Mutating a minibinder against a bacterial nucleoside phosphorylase

The target is a bacterial pyrimidine/purine nucleoside phosphorylase. The binding site lies mainly on its β-strands, with neighbouring loops contributing. The binder has 86 residues, with an N-terminal loop leading into helices.

Target sequence: MFKTNEYFDGKVKSIAFQTANGPATAGVMAAGDYEFGTSTIEYMTVTSGQMEVQLPGESVWNTYKPHETFIVGKNVKFKVKVQGDTSYICLYK

Starting binder: GPAGGGPPPGESSPEDMKINANYLKLQAAARASNPKEVRRFAREPLKAADPMEKILIRNYARIVLRRLKERAEAEASGVSPPQQQQ

Structure prediction before any mutation:
Amino acid sequence: MFKTNEYFDGKVKSIAFQTANGPATAGVMAAGDYEFGTSTIEYMTVTSGQMEVQLPGESVWNTYKPHETFIVGKNVKFKVKVQGDTSYICLYK
Amino acid sequence: GPAGGGPPPGESSPEDMKINANYLKLQAAARASNPKEVRRFAREPLKAADPMEKILIRNYARIVLRRLKERAEAEASGVSPPQQQQ
Repeated sequence: MFKTNEYFDGKVKSIAFQTANGPATAGVMAAGDYEFGTSTIEYMTVTSGQMEVQLPGESVWNTYKPHETFIVGKNVKFKVKVQGDTSYICLYK
Repeated sequence: GPAGGGPPPGESSPEDMKINANYLKLQAAARASNPKEVRRFAREPLKAADPMEKILIRNYARIVLRRLKERAEAEASGVSPPQQQQ
């Protein structure tokens, strides 16, 4: 059974599932600016659209396009900006 | 994770804590524009990583190295690289 999550008044939605490599989510974000906290190491891969990402402790923003991955450490916060509907898969370790 | 939809945290293993510390070093190497250190700290997690993690760590390192190369080429030609801000 897949668990679904909604956040930011429905602007971000995700589905949690299990993979051979551990728990994961697949999700979508509408245009907006977001901040997320982590409780595990996260491998974020964009699948459609693009994300502008500011990683913890950095002032610069980097763009991640489809099939590109960024990695966020455990117990930190990071920021994401998207300009339109953007999808991703996240692996949790 | 994005939107907080990830699983609750489990207790970190020694391997997980080592991988997390290396990602912080990898980020610092990218910020310092040091491709040798980027390659070094990407390799450290690969020893502990499962097959999917290896793919994703290599994907991230490749993207960082590409950005450093593009930045260096743009400086040589006088054109700013795309999507880089301070």

Nothing here is measured: all structures and binding effects are computational predictions. Each round makes one mutation in the working design, the best binder so far, and only improvements are carried forward.

Round 1. Problem: How does predicted binding shift, if at all, with Y23L? Solution: It shifts sharply upward. In helix 1, tyrosine rests against target I71, whereas leucine reaches both I71 and V72. Binder Q27 also gains a hydrogen bond to the backbone of target I71. The smaller hydrophobic side chain probably lets the helix settle against this strand. Y23L joins the working design.

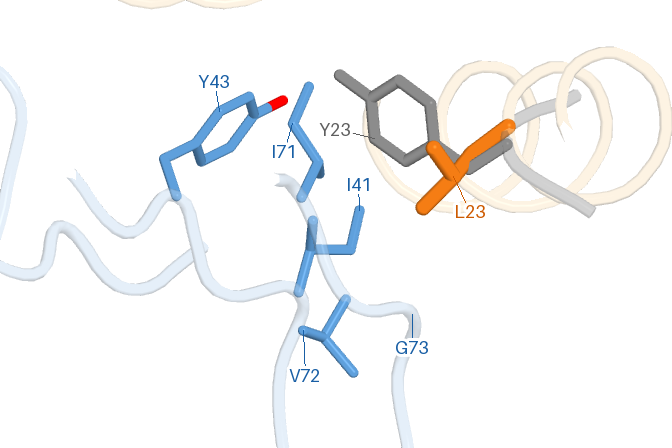
Y23L beside target I41, Y43, I71 and V72, with the old side chain gray, the new one orange and target residues blue. The close-ups each come from a single predicted structure, whose polar contacts are dashed; the text counts only contacts that most of the models share.

Round 2. Problem: Is the D50T variant predicted to bind worse than the working design? Solution: Yes, far worse. This loop aspartate touches target N21 and forms a salt bridge with target K93. Threonine hydrogen-bonds to N21 but is uncharged, so the lost bridge is the likely cost.

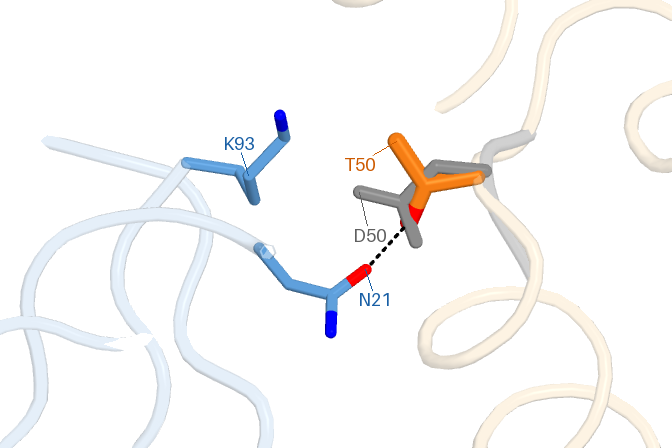
D50T with target N21 and K93.

Round 3. Problem: What does M52W do to modelled binding? Solution: It greatly impairs it. Methionine in helix 3 contacts target N21; tryptophan adds T19, I89 and L91, but binder L23 loses target V72. The rigid ring may gain local contacts at the expense of the overall fit.

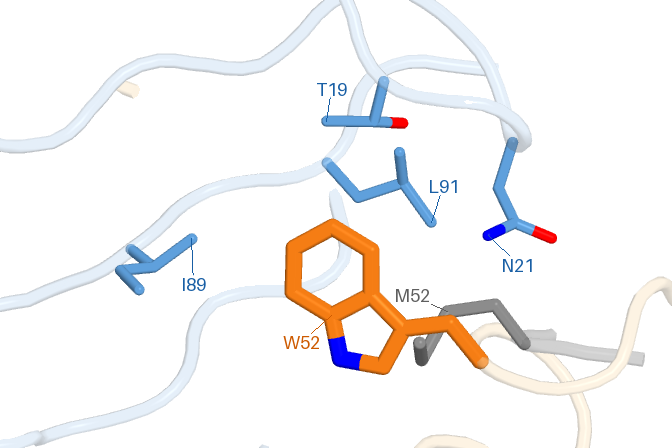
M52W with target T19, N21, I89 and L91.

Round 4. Problem: Which way, if any, does R67W move computed binding? Solution: Steeply downward. Tryptophan in helix 3 still lies against target N62 and Y64, without arginine's hydrogen bonds to Y64 and the T63 backbone. Binder L23 and Y60 also lose target V72 and T69 respectively, suggesting that the bulky indole disturbs the wider interface.

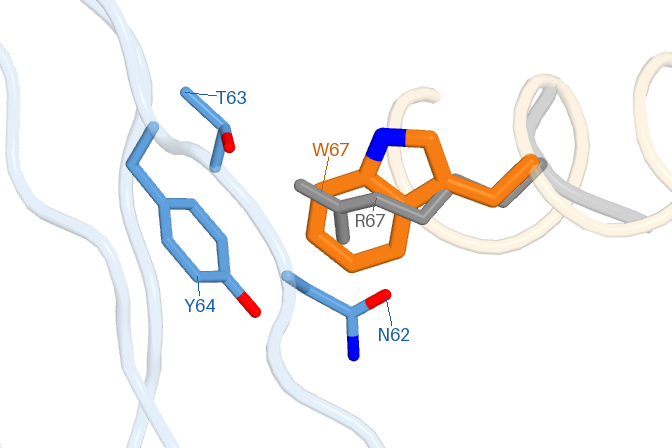
R67W with target N62, T63 and Y64.

Round 5. Problem: Is Y60E expected to bind worse than the working design? Solution: Yes, much worse. The helix 3 tyrosine covers target T69, F70 and I71. The glutamate variant cannot be placed reliably on the target, so its contacts are unknown. A charge plausibly suits this largely hydrophobic patch poorly.

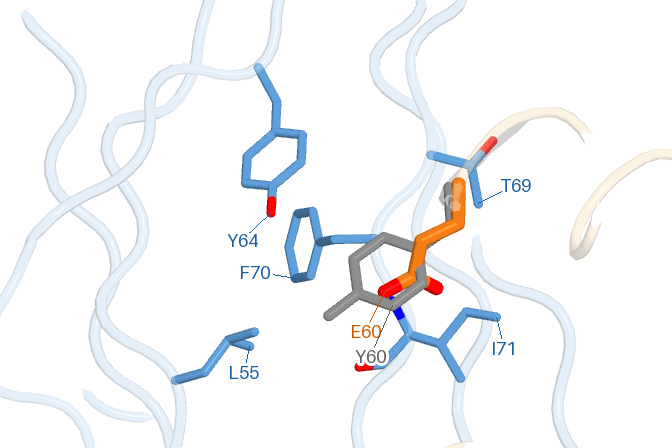
Y60E with target Y64, T69, F70 and I71.

Round 6. Problem: What does I57V do to predicted binding? Solution: It weakens it severely. Both side chains meet target Y43 from helix 3, but helix 1 contacts change: binder L23 replaces I19 against target I41 and leaves target V72, while binder N20 loses its hydrogen bond to target K74. One missing carbon may alter how the helices sit together.

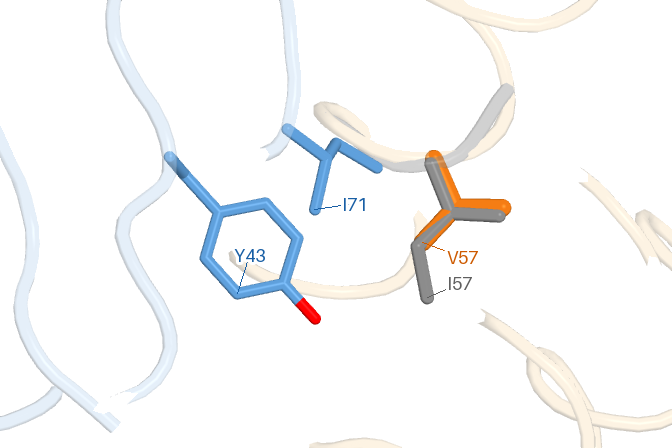
I57V with target Y43 and I71.

Round 7. Problem: How, if at all, does modelled binding shift with L56F? Solution: It falls a long way. Phenylalanine in helix 3 keeps leucine's contacts with target Y43 and T69 and adds L91, while binder D50 loses target N21. The contacts alone do not explain the drop, though crowding is possible.

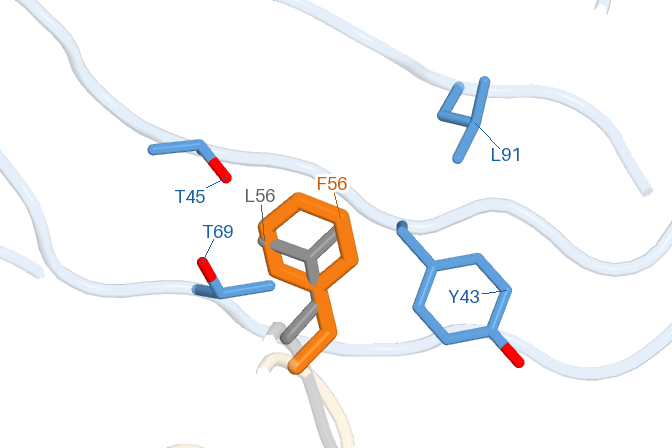
L56F with target Y43, T45, T69 and L91.

Round 8. Problem: Is P9Y a worse predicted binder than the working design? Solution: Yes, by a wide margin. The loop proline sits against target S39, whereas tyrosine lies on target P23 and Y92, and binder L23 loses target V72. Exchanging a rigid proline for a large aromatic may reroute the loop unfavorably.

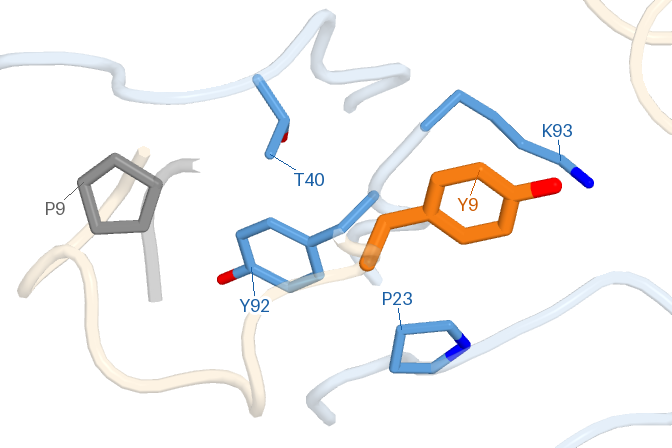
P9Y near target P23 and Y92, with the old binder overlaid on the new pose.

Round 9. Problem: What does P2E do to computed binding? Solution: It leaves it about unchanged. Proline near the N-terminus nestles among target F36, M44, F78 and Y88; glutamate only grazes target Y7 and G37. A new backbone hydrogen bond from binder G5 to target Y7 may compensate, or the lost packing may matter little.

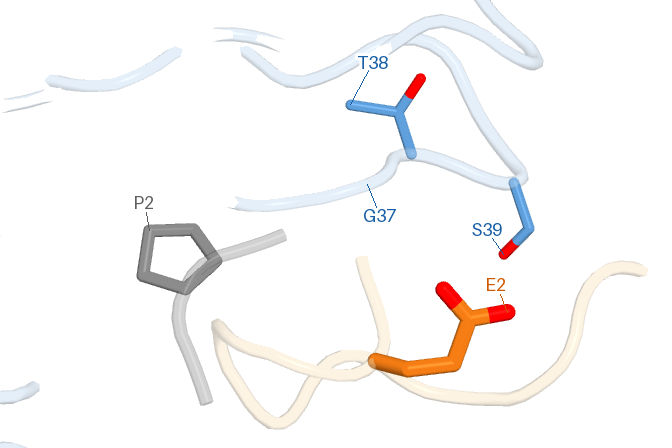
P2E near target G37, T38 and S39, with the old binder overlaid on the new pose.

Round 10. Problem: Does predicted binding shift with R66E? Solution: Not appreciably. Arginine in helix 3 forms a salt bridge with target E68, while glutamate finds no lasting partner. The bridge may be worth little because water competes for both charges.

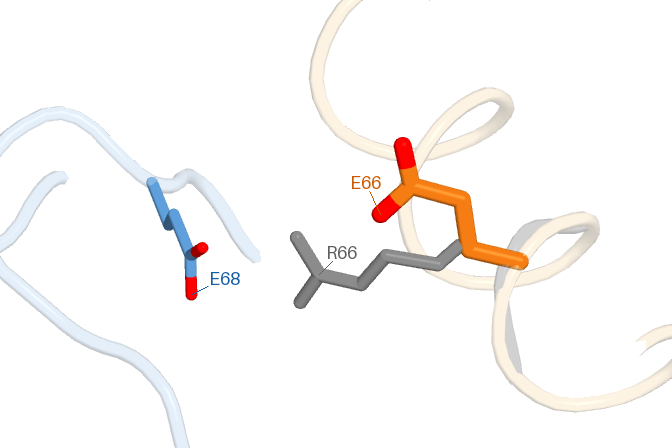
R66E with target E68.

Round 11. Problem: Is N20H modelled to bind worse than the working design? Solution: Yes, it is worse. Histidine in helix 1 keeps the contact with target I41 but loses asparagine's hydrogen bond to the target K74 backbone. Binder I19 and L23 also lose target I41 and V72 respectively. The compact amide seems to fit better than a ring.

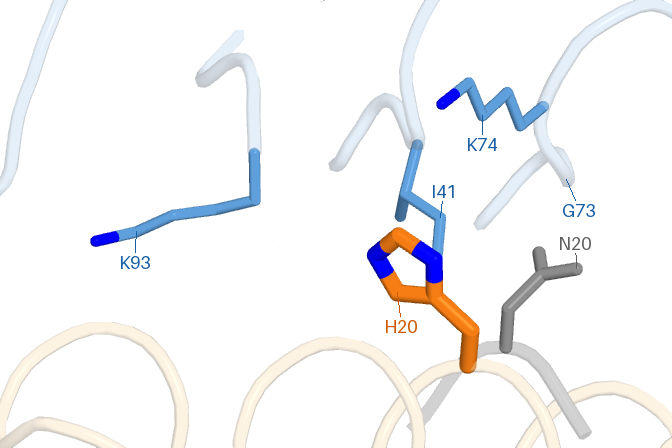
N20H with target I41, G73 and K74.

Round 12. Problem: What is M17E expected to do to binding? Solution: It enhances it. Methionine in helix 1 has no persistent target contact, whereas glutamate forms a salt bridge with target K74. Pairing these charges without giving up an existing contact probably explains the gain. M17E is carried forward alongside Y23L.

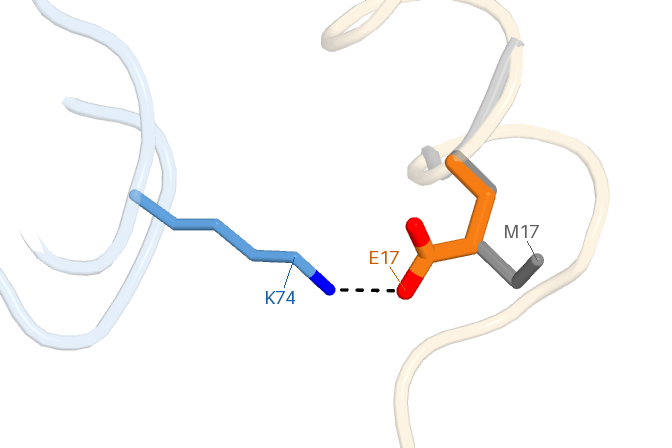
M17E with target K74.

Round 13. Problem: How does computed binding shift, if at all, with P45M? Solution: It shifts upward. Proline in helix 2 has no regular target partner, and methionine merely brushes target I71. Elsewhere, binder P2 gains target M29, while binder D50 and N59 each give up an interaction. These contacts hardly explain the gain; removing proline may steady the helix. P45M joins the working design.

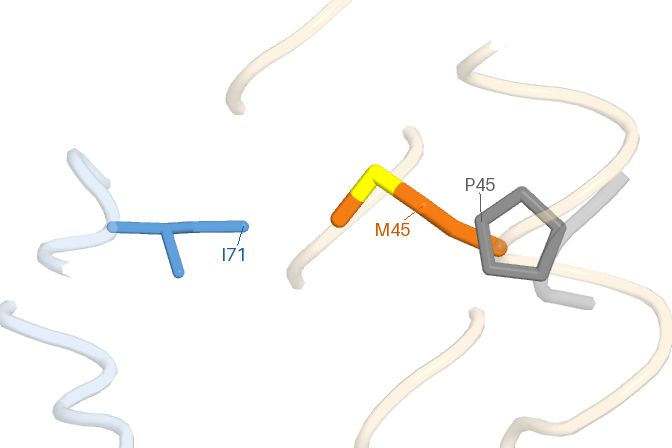
P45M with target I71.

Round 14. Problem: Is P2H predicted to bind worse than the working design? Solution: No, it is roughly equivalent. Histidine trades proline's packing against target M29, F36, M44, Y88 and C90 for glancing contact with Y7 and G37. Binder G1 and A3 also lose backbone hydrogen bonds, so the tip of this loop appears to contribute little.

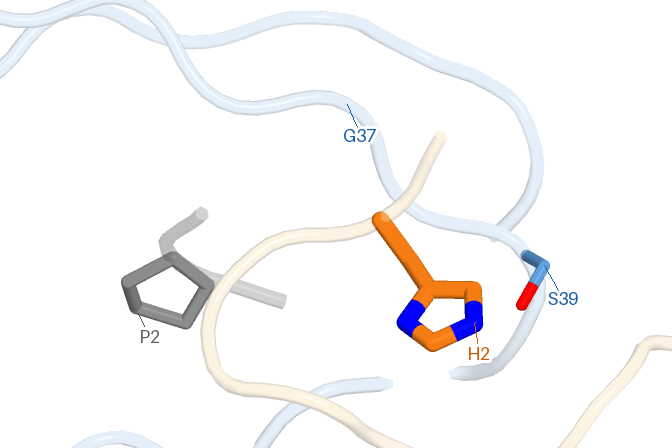
P2H near target G37 and S39, with the old binder overlaid on the new pose.

Round 15. Problem: What does A3P do to modelled binding? Solution: It leaves it much the same. This loop position keeps its backbone hydrogen bond to target Y7, while its packing moves from target Y7 and V12 to F36. One small nonpolar contact apparently substitutes for another.

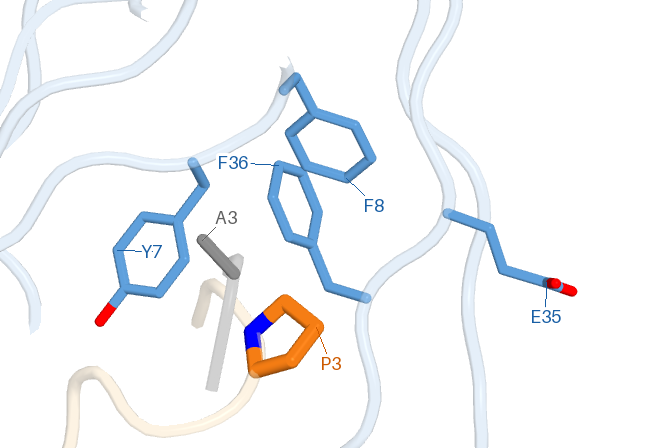
A3P near target Y7 and F36, with the old binder overlaid on the new pose.

Round 16. Problem: Which way, if any, does I63V move expected binding? Solution: It stays about level. Both residues meet target Y64 and E68 from helix 3, so a shorter branched side chain seems sufficient here.

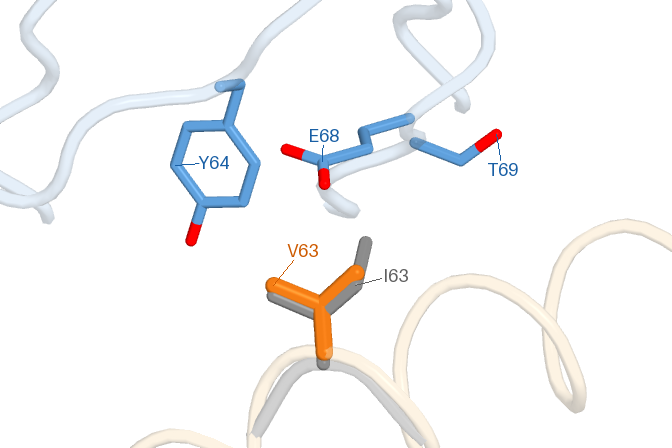
I63V with target Y64, E68 and T69.

Round 17. Problem: Is G6I computed to bind worse than the working design? Solution: No, it is comparable. The loop glycine skims target T25 and Y92, whereas isoleucine lies against both, plus P23 and A24. Nearby binder residues gain some contacts and lose others, which may cancel any benefit.

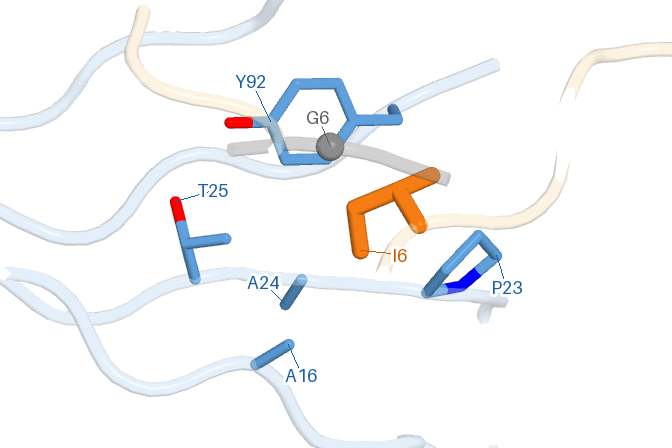
G6I with target P23, A24, T25 and Y92.

Round 18. Problem: What does R67F do to predicted binding? Solution: It leaves it essentially unchanged. Like tryptophan in round 4, phenylalanine retains contact with target N62 and Y64 and lacks arginine's hydrogen bonds. Those bonds therefore seem dispensable, and tryptophan's size is the likelier problem, although the working design differs between the two rounds.

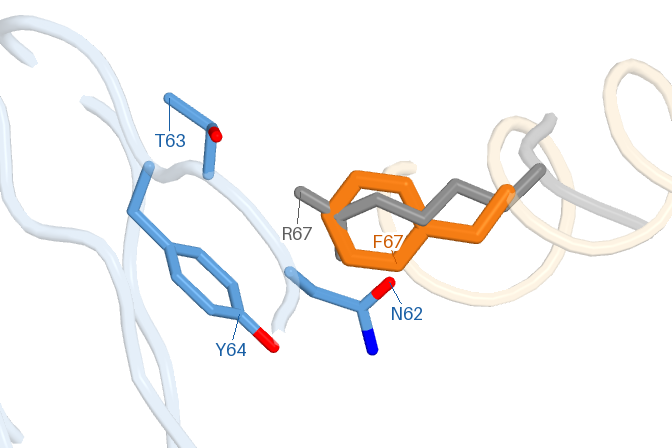
R67F with target N62, T63 and Y64.

The best design of the series is Y23L+M17E+P45M, predicted to bind far better than the start, with a confidently modelled interface.

Final binder: GPAGGGPPPGESSPEDEKINANLLKLQAAARASNPKEVRRFAREMLKAADPMEKILIRNYARIVLRRLKERAEAEASGVSPPQQQQ

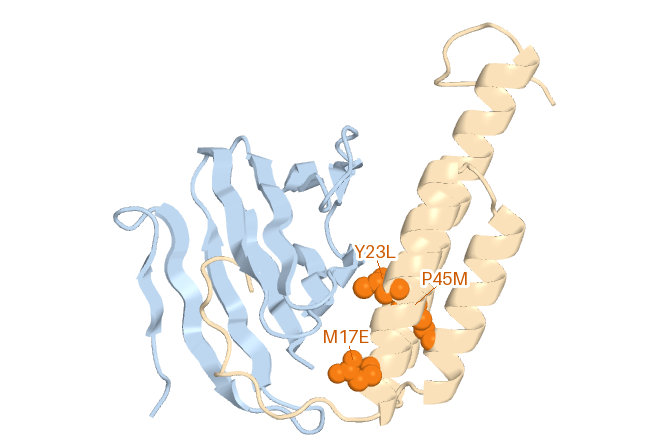
The final complex, with the target pale blue, the binder pale orange and side chains that differ from the start as orange spheres.

The predictions favor closely fitted hydrophobic side chains over target I41, Y43 and T69 to V72. On the binder, that means leucine at 23 and 56, isoleucine at 57 and tyrosine at 60, with flexible methionine at 52 beside target N21. Around this core, they favor acidic binder residues at 17 and 50, facing target K74 and K93, and asparagine at 20 to bond with the K74 backbone. In helix 2, methionine is preferred to proline at 45.

They disfavor larger rings at binder positions 20, 23, 52 and 56, tyrosine at 9, tryptophan at 67, valine at 57, threonine at 50 and glutamate at 60. Binder positions 2, 3, 6, 63 and 66 tolerate the mutations tried, and 67 accepts phenylalanine. Extra contacts alone do not improve predicted binding; size and charge need to suit the site.